The starting design is a nanobody directed at a single-stranded DNA-binding protein from Pseudomonadota.

Target sequence: MSNDFRGEGNLGAQPTLKKVLVDGEPHSVAELRIFFDRFKSDGQGGYVPNGGFWLTGSIWDQRAEACVEHLQRGARVHAIGELVQETWIDRETGDERSEFKLNLDAVYPSLVKIEAVRFKPKREAPPAAGA

Starting nanobody: QVQLVESGGGLVRTGGSLRLSCAASGSTSGFLMTKWYRQAPGLQREWIATILDGEIQYYASSVEGRFTGSRENEETVYLYLNNLEPEDTAVYYCEVDDFATEPSYWGQGTQVTVSS

Folding the sequences together gives this model.
């Protein structure tokens, strides 16, 4: 069973990339800090706040590199993944700490905030084998 | 270590306009989200606006259409108050969330007084 998460929000900082080893293999991971705003109509032409929050998410490998290359602080994104609680013991105090985080499957920029989209060129078919 | 300073308040007549500013002093990573509140004498502090990224803006109905936020740069945002009414008289505060920590930062406020 998983705790699926889907939300729309803004990046609070430039995504950060780091390289880590997992079972001796290098992997890229990016960390995204996202504010998920939530407002509701007040029924009179305005809004009221309705429980927005920050979450930190991690995304891996080619998706991580794409986030760092194409997203910047302030970017509006849709985030899809799993909500998890991480728990650890603070080395300096010995206290138990916990934090909700996202294991991100996908992050998409909001189209209404984009001026232009350019797709990568289609890969050419390999030449036919001779004979 | 971040301090917020609101400024631009003053005395205006009904129908007048003011520009409030919210400026960070000290070390900050810049403004992603600015919230504006006001507190009239004897009342609880009231949320009136949230400006995300300078472009996504939410307003309470009491100020919708009259107040507009904008971002000057990474450390300064404005709130334009137009068509002011006496009921807009209050101390106005900005709040900025530092994405690295909770809690948020608050300023000391700026007084707006609207006369008949």

All structures here are computed, and every outcome is a prediction drawn from a modelled interface, not a measurement. Residues are numbered sequentially along each chain, not by an antibody scheme.

The nanobody lies across the target's strands, using its framework as well as its three binding loops. Its W47, T50 and Y58 gather around target F39, its Y59 pairs backbones with target Y47, and its S61 hydrogen-bonds to target D42. In CDR2, L52 and Y58 meet target D37, while E55 forms a salt bridge with target K113. CDR1 residue S29 and framework E74 hold target R73, and CDR3 rests D97 and F99 against target W54.

Each mutant is made from the best design so far, the incumbent, and compared with it.

## D53P/F99M/A100E

What happens when D53P in CDR2 joins F99M/A100E in CDR3? The mutant scores above the starting design and becomes the incumbent. D53 only grazed target N10 and G74, whereas proline settles against G74 and may stiffen the loop. Flexible M99 keeps the phenylalanine's contacts with target G12 and W54 and adds A13 and R33. Position 100 has no stable partner before or after, and binder I56 loses target K113. All three substitutions carry forward, their separate contributions unknown.

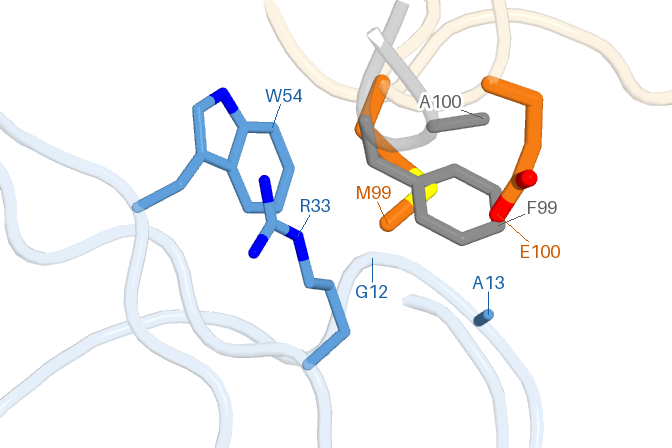
F99M and A100E near target G12, A13, R33 and W54, with old side chains gray, new ones orange and target residues blue. Dashes in these pictures mark polar contacts in a single prediction; the text follows the consensus of the predictions, so the two can differ.

## S29T/G54I

Do the branched side chains of S29T/G54I make a difference? This mutant scores about level with the incumbent, which stays. T29 keeps the hydrogen bond to target R73, as might be expected of a bond made through the binder's backbone. I54 leans on target R76 and K113, where glycine hardly reached K113, but the extra contact brings no evident net gain.

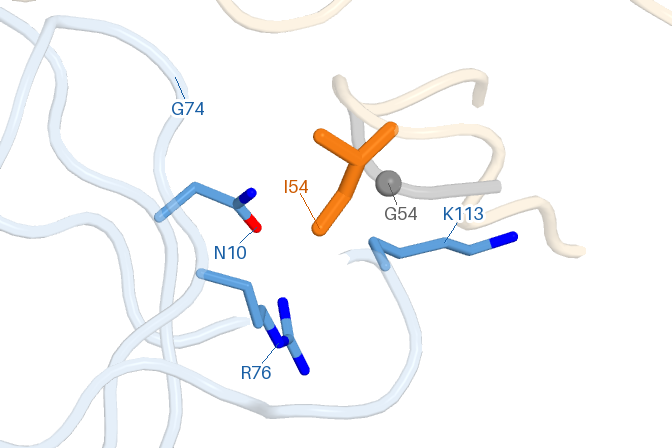
G54I beside target N10, G74, R76 and K113.

## L52Y

How does L52Y, which puts an aromatic ring in CDR2, fare? It scores far below the incumbent. Leucine rests against target D37, but with tyrosine the complex cannot be modelled reliably, so there are no new contacts to interpret. The larger, rigid ring may not fit the space that leucine occupies.

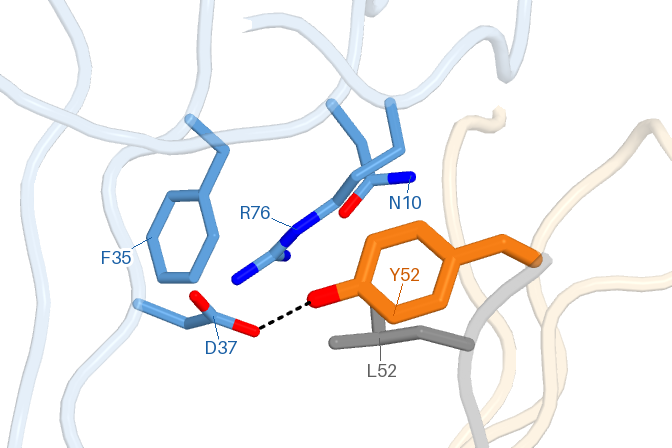
L52Y with target N10, F35, D37 and R76.

## S29Q/T50L/G54W

What comes of enlarging three residues with S29Q/T50L/G54W? The combination scores below the incumbent. Q29 retains the backbone bond to target R73, and L50 still meets target F39. The new tryptophan lies against target A75, R76 and K113 and bonds to K113 through its backbone. Binder L32 and M33 also gain contacts, but E55 loses its salt bridge to target K113. Added bulk may disturb that polar edge, though no single substitution can be blamed.

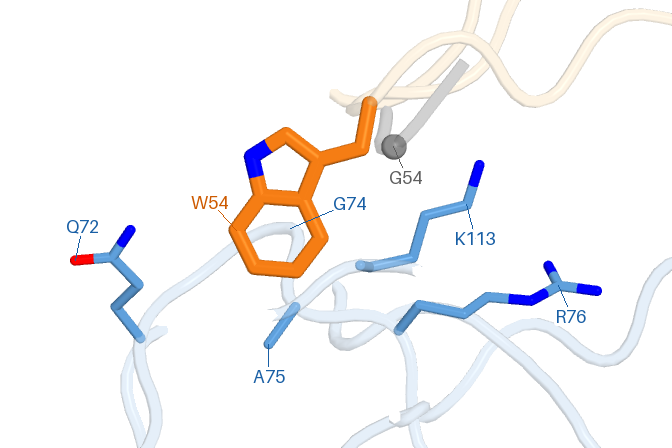
G54W among target G74, A75, R76 and K113.

## E55I

What if E55I trades a charge for a hydrophobic side chain? The result scores far below the incumbent. Glutamate both touched target K113 and paired with its positive charge; isoleucine touches target V112 and K113 without that pairing. The lost salt bridge may contribute, but so may a branched, greasy residue at this point in the loop. The result does not establish that the bridge is essential.

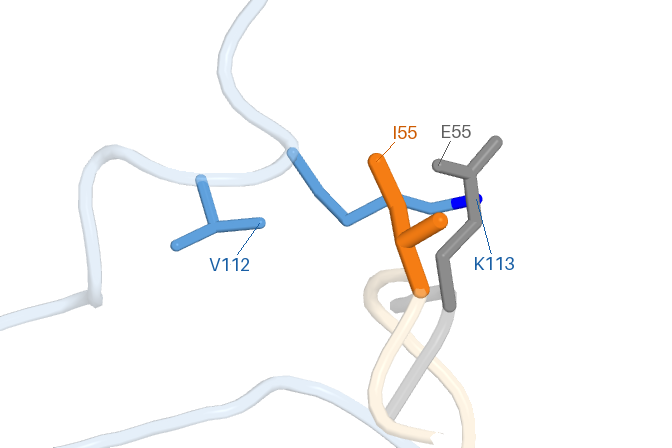
E55I next to target V112 and K113.

## T50W/I56N

Where does T50W/I56N leave the design? It scores below the incumbent. W50 extends from target F39 to F35 and P49, while N56 exchanges isoleucine's contact with target R76 for hydrogen bonds to N10 and the G74 backbone. Other contacts appear too, but the binder loses the bonds from S29 to target R73 and from Y58 to target D37, along with P53's contact with target G74. The new interactions seem to come at the expense of established ones.

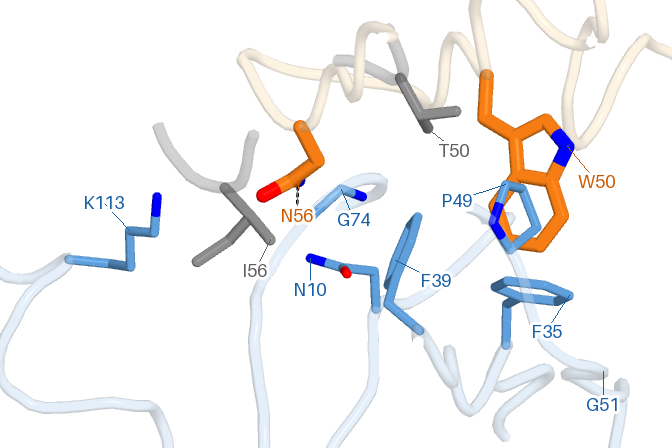
T50W and I56N with target N10, F35, F39, P49 and G74.

## P53V

How does valine compare with proline in P53V? Valine scores below it, so P53 stays. V53 still sits against target G74 and adds a backbone hydrogen bond to target N10. The contacts therefore do not explain the drop. One possibility is that proline's ring holds CDR2 in a useful shape.

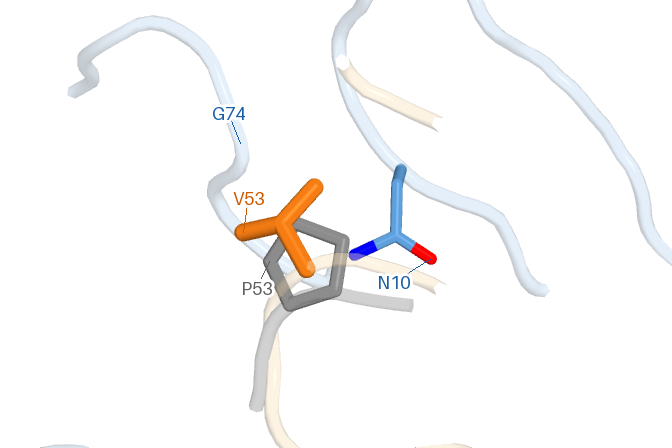
P53V beside target N10 and G74.

## L52F

What does L52F, a ring without tyrosine's hydroxyl, do? The mutant scores far below the incumbent. Where leucine lay against target D37, phenylalanine yields no trustworthy arrangement of the complex. The hydroxyl alone is thus unlikely to explain the tyrosine result, and the size or flat shape of the ring is a better suspect.

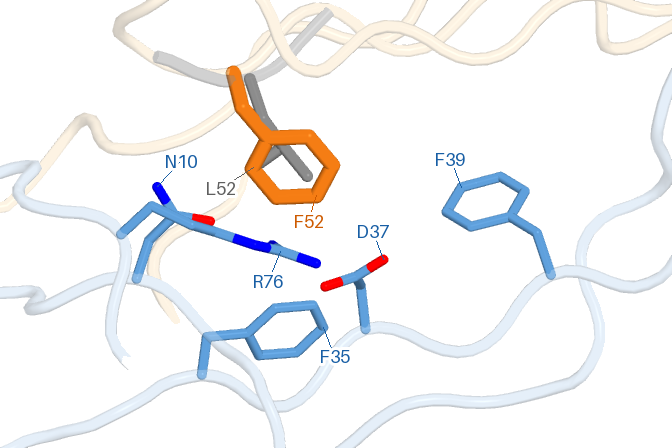
L52F with target N10, F35, D37, F39 and R76.

## L52N

And L52N, which is polar but close to leucine in size? It too scores far below the incumbent, again without a dependable model. Asparagine could in principle hydrogen-bond to target D37, but a polar neighbor does not necessarily call for a polar partner. Taken with the aromatic mutants, this suggests that position 52 needs both leucine's shape and its hydrophobic character.

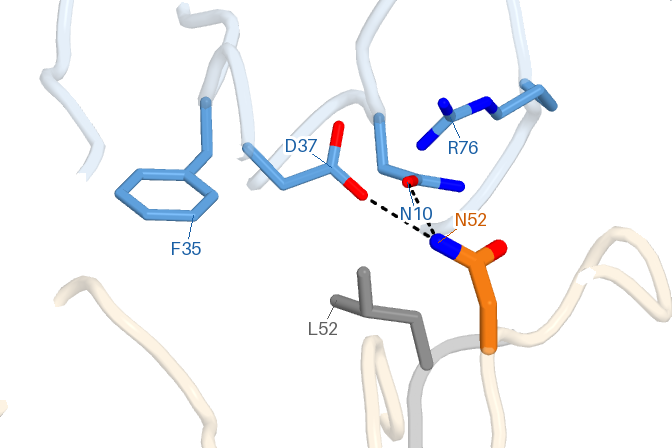
L52N near target N10, F35, D37 and R76.

## E100M

Does E100M in CDR3 change the standing? The mutant scores roughly even with the incumbent and is not kept. Glutamate has no lasting target contact in the incumbent, whereas methionine reaches target R33. Meanwhile, binder R71 comes near the like charge of target R73, and binder E55 loses its bridge to target K113. These gains and losses may offset one another.

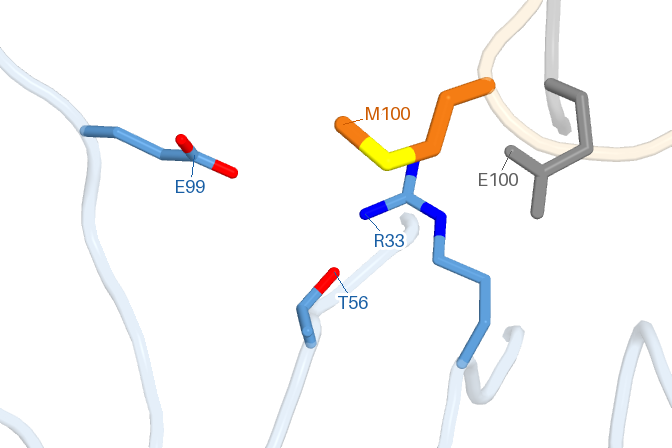
E100M near target R33, T56 and E99, with the old binder laid onto the new pose.

## E55G/P103K

What follows from pairing E55G in CDR2 with P103K in CDR3? Together they score far below the incumbent, and the binder's placement becomes uncertain. Glycine removes the side chain that paired with target K113. P103 had no consistent target contact, but may have helped shape CDR3. Either substitution could loosen its loop, and this mutant cannot separate their effects.

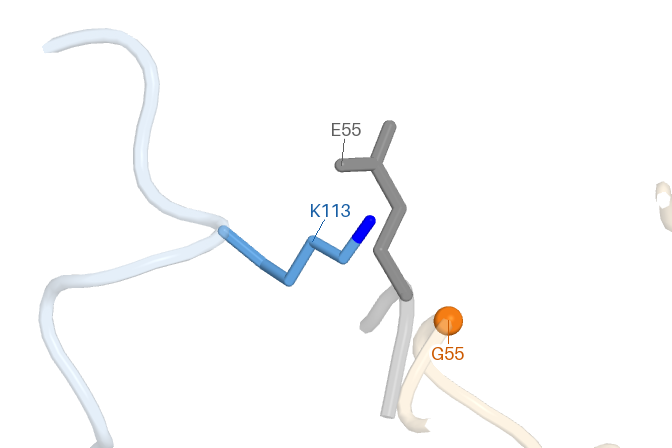
E55G beside target K113.

## G54Q/E55G

How does the same glycine fare in G54Q/E55G? This pair scores above the incumbent and replaces it. G55 gives up the salt bridge and only brushes target K113. Next door, Q54 fills out a position that made almost no contact, lying along target A75, R76 and K113 and hydrogen-bonding to the R76 backbone.

Glutamine plausibly takes over as the local anchor, with glycine giving the loop room to adjust, although neither is tested alone. In this setting, the salt bridge is dispensable.

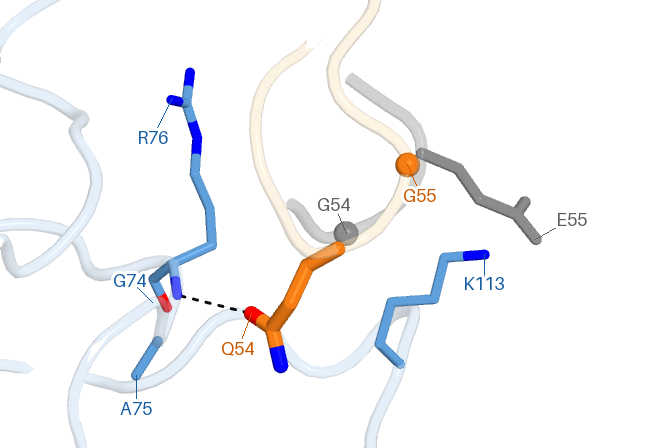
G54Q and E55G with target G74, A75, R76 and K113.

## L52I/D98S

What is the effect of L52I/D98S? The mutant scores below the new incumbent. I52 keeps target D37 and adds N10, and binder L32 gains target F35. However, D98 forms a salt bridge with target R73 in the incumbent, while serine merely skims target W54. Losing that charge pair could account for the decline, as could isoleucine's different branching at a sensitive position.

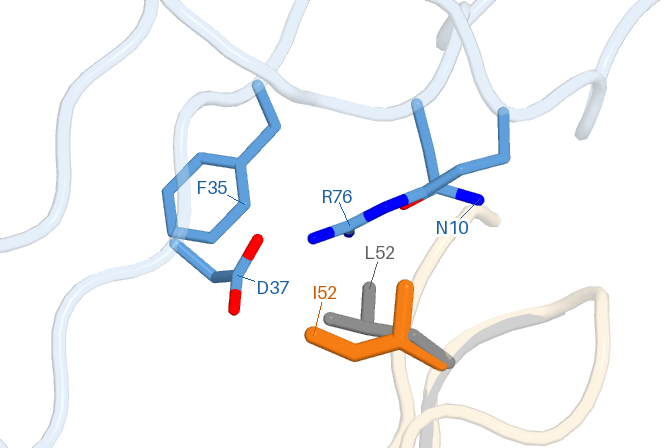
L52I among target N10, F35, D37 and R76.

## P53D/Q54D/E100A

What happens when P53D/Q54D/E100A redistributes negative charge? The design scores far below the incumbent. There, P53 contacts target N10 and G74 and bonds to N10 through its backbone; D53 scarcely reaches G74. D54 makes hydrogen bonds to target N10 and K113 but abandons glutamine's hold on A75 and R76. A100 cannot keep the salt bridge that E100 now makes with target R33, and binder S29 loses its bond to target R73. Adjacent aspartates may also repel each other, so several causes are plausible.

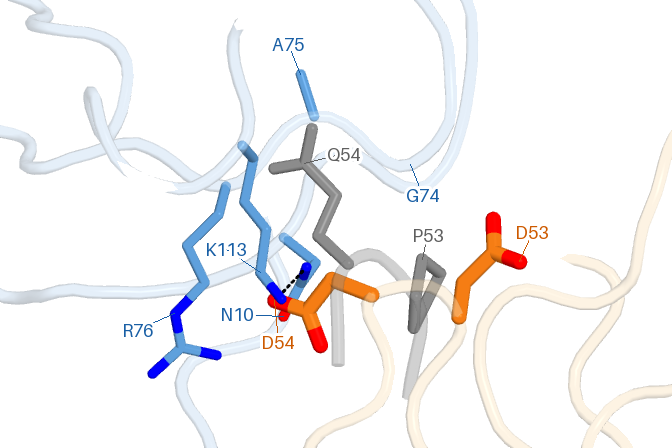
P53D and Q54D near target N10, G74, A75, R76 and K113.

## D97M

How does the design respond to D97M in CDR3? It scores above the incumbent, and the substitution carries forward. Aspartate made only glancing contact with target W54, while methionine nestles against both F35 and W54. A flexible, nonpolar chain probably suits these aromatic rings better than a carboxylate, which prefers water.

Nearby contacts rearrange as well. Binder L32 gains target F35, and M99 leaves target W54. At target R73, binder M99 and E100 take over from G30 and D98.

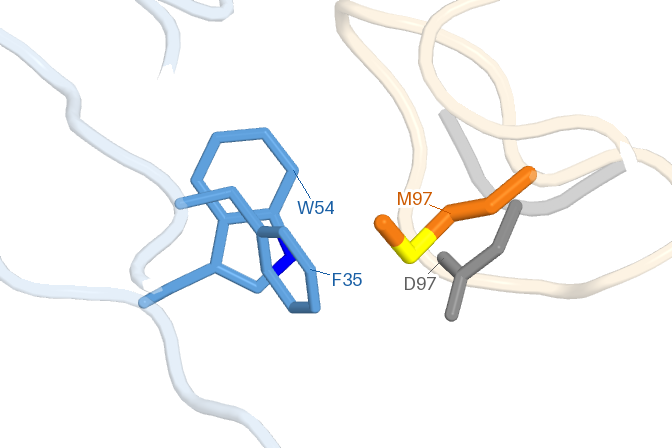
D97M beside target F35 and W54.

## F31N

What does F31N in CDR1 bring? This mutant scores far below the incumbent. F31 has no persistent target contact, whereas asparagine hydrogen-bonds to the backbone of target G12. But the binder shifts: despite some new contacts, its L32 loses target F35 and W54, and its W47 loses target Y47. Phenylalanine may support the loop from within, shaping the interface without being part of it.

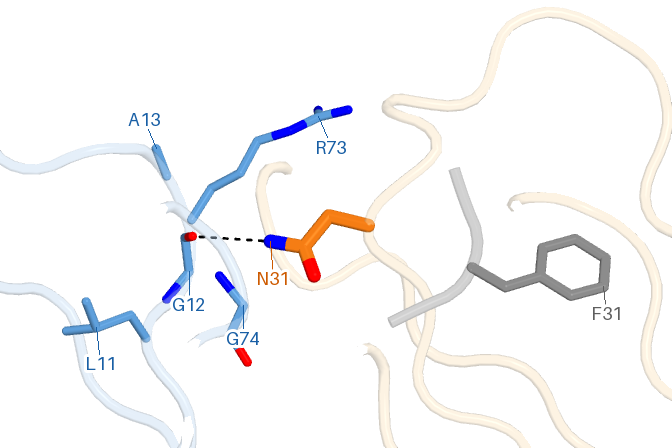
F31N near target L11, G12, A13, R73 and G74, with the old binder laid onto the new pose.

## The final design and what the target favors

The best design is D53P/G54Q/E55G/D97M/F99M/A100E. It scores far above the start, and its interface is predicted with confidence.

Final nanobody: QVQLVESGGGLVRTGGSLRLSCAASGSTSGFLMTKWYRQAPGLQREWIATILPQGIQYYASSVEGRFTGSRENEETVYLYLNNLEPEDTAVYYCEVMDMETEPSYWGQGTQVTVSS

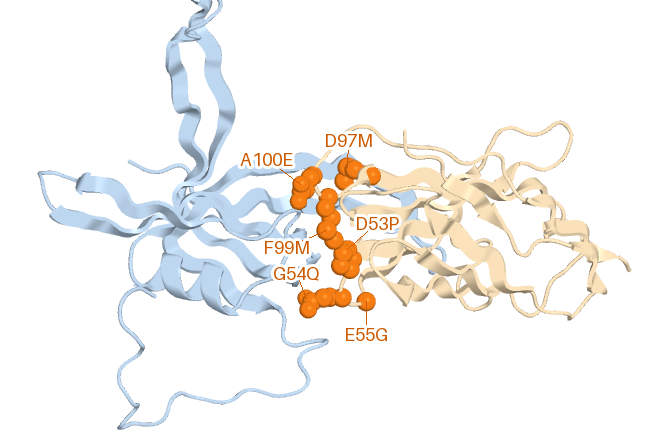
The whole final complex, with the target pale blue, the binder pale orange and side chains that differ from the start as orange spheres.

The predictions favor nonpolar cover for the target's aromatic residues. Binder L32, M33 and M97 cover the patch formed by target F35 and W54, and methionine at 97 is the one gain traced to a single substitution. Binder W47, T50 and Y58 surround target F39, beside the retained backbone pairing of Y59 with target Y47.

In CDR2, they favor leucine at 52, proline at 53 against target N10 and G74, and glutamine at 54 reaching the target R76 backbone, accompanied by glycine at 55. Acidic residues meet the target's arginines, with binder E74 and E100 at R73 and E102 at R33, although position 100 tolerates methionine in an earlier incumbent.

The predictions argue against aromatics or asparagine at 52, valine at 53, isoleucine at 55 and asparagine at 31. Combinations containing tryptophan at 50 or 54, or aspartates at both 53 and 54, also fare poorly. Extra contacts alone are not enough: the favored designs match the local chemistry while preserving the way the nanobody sits.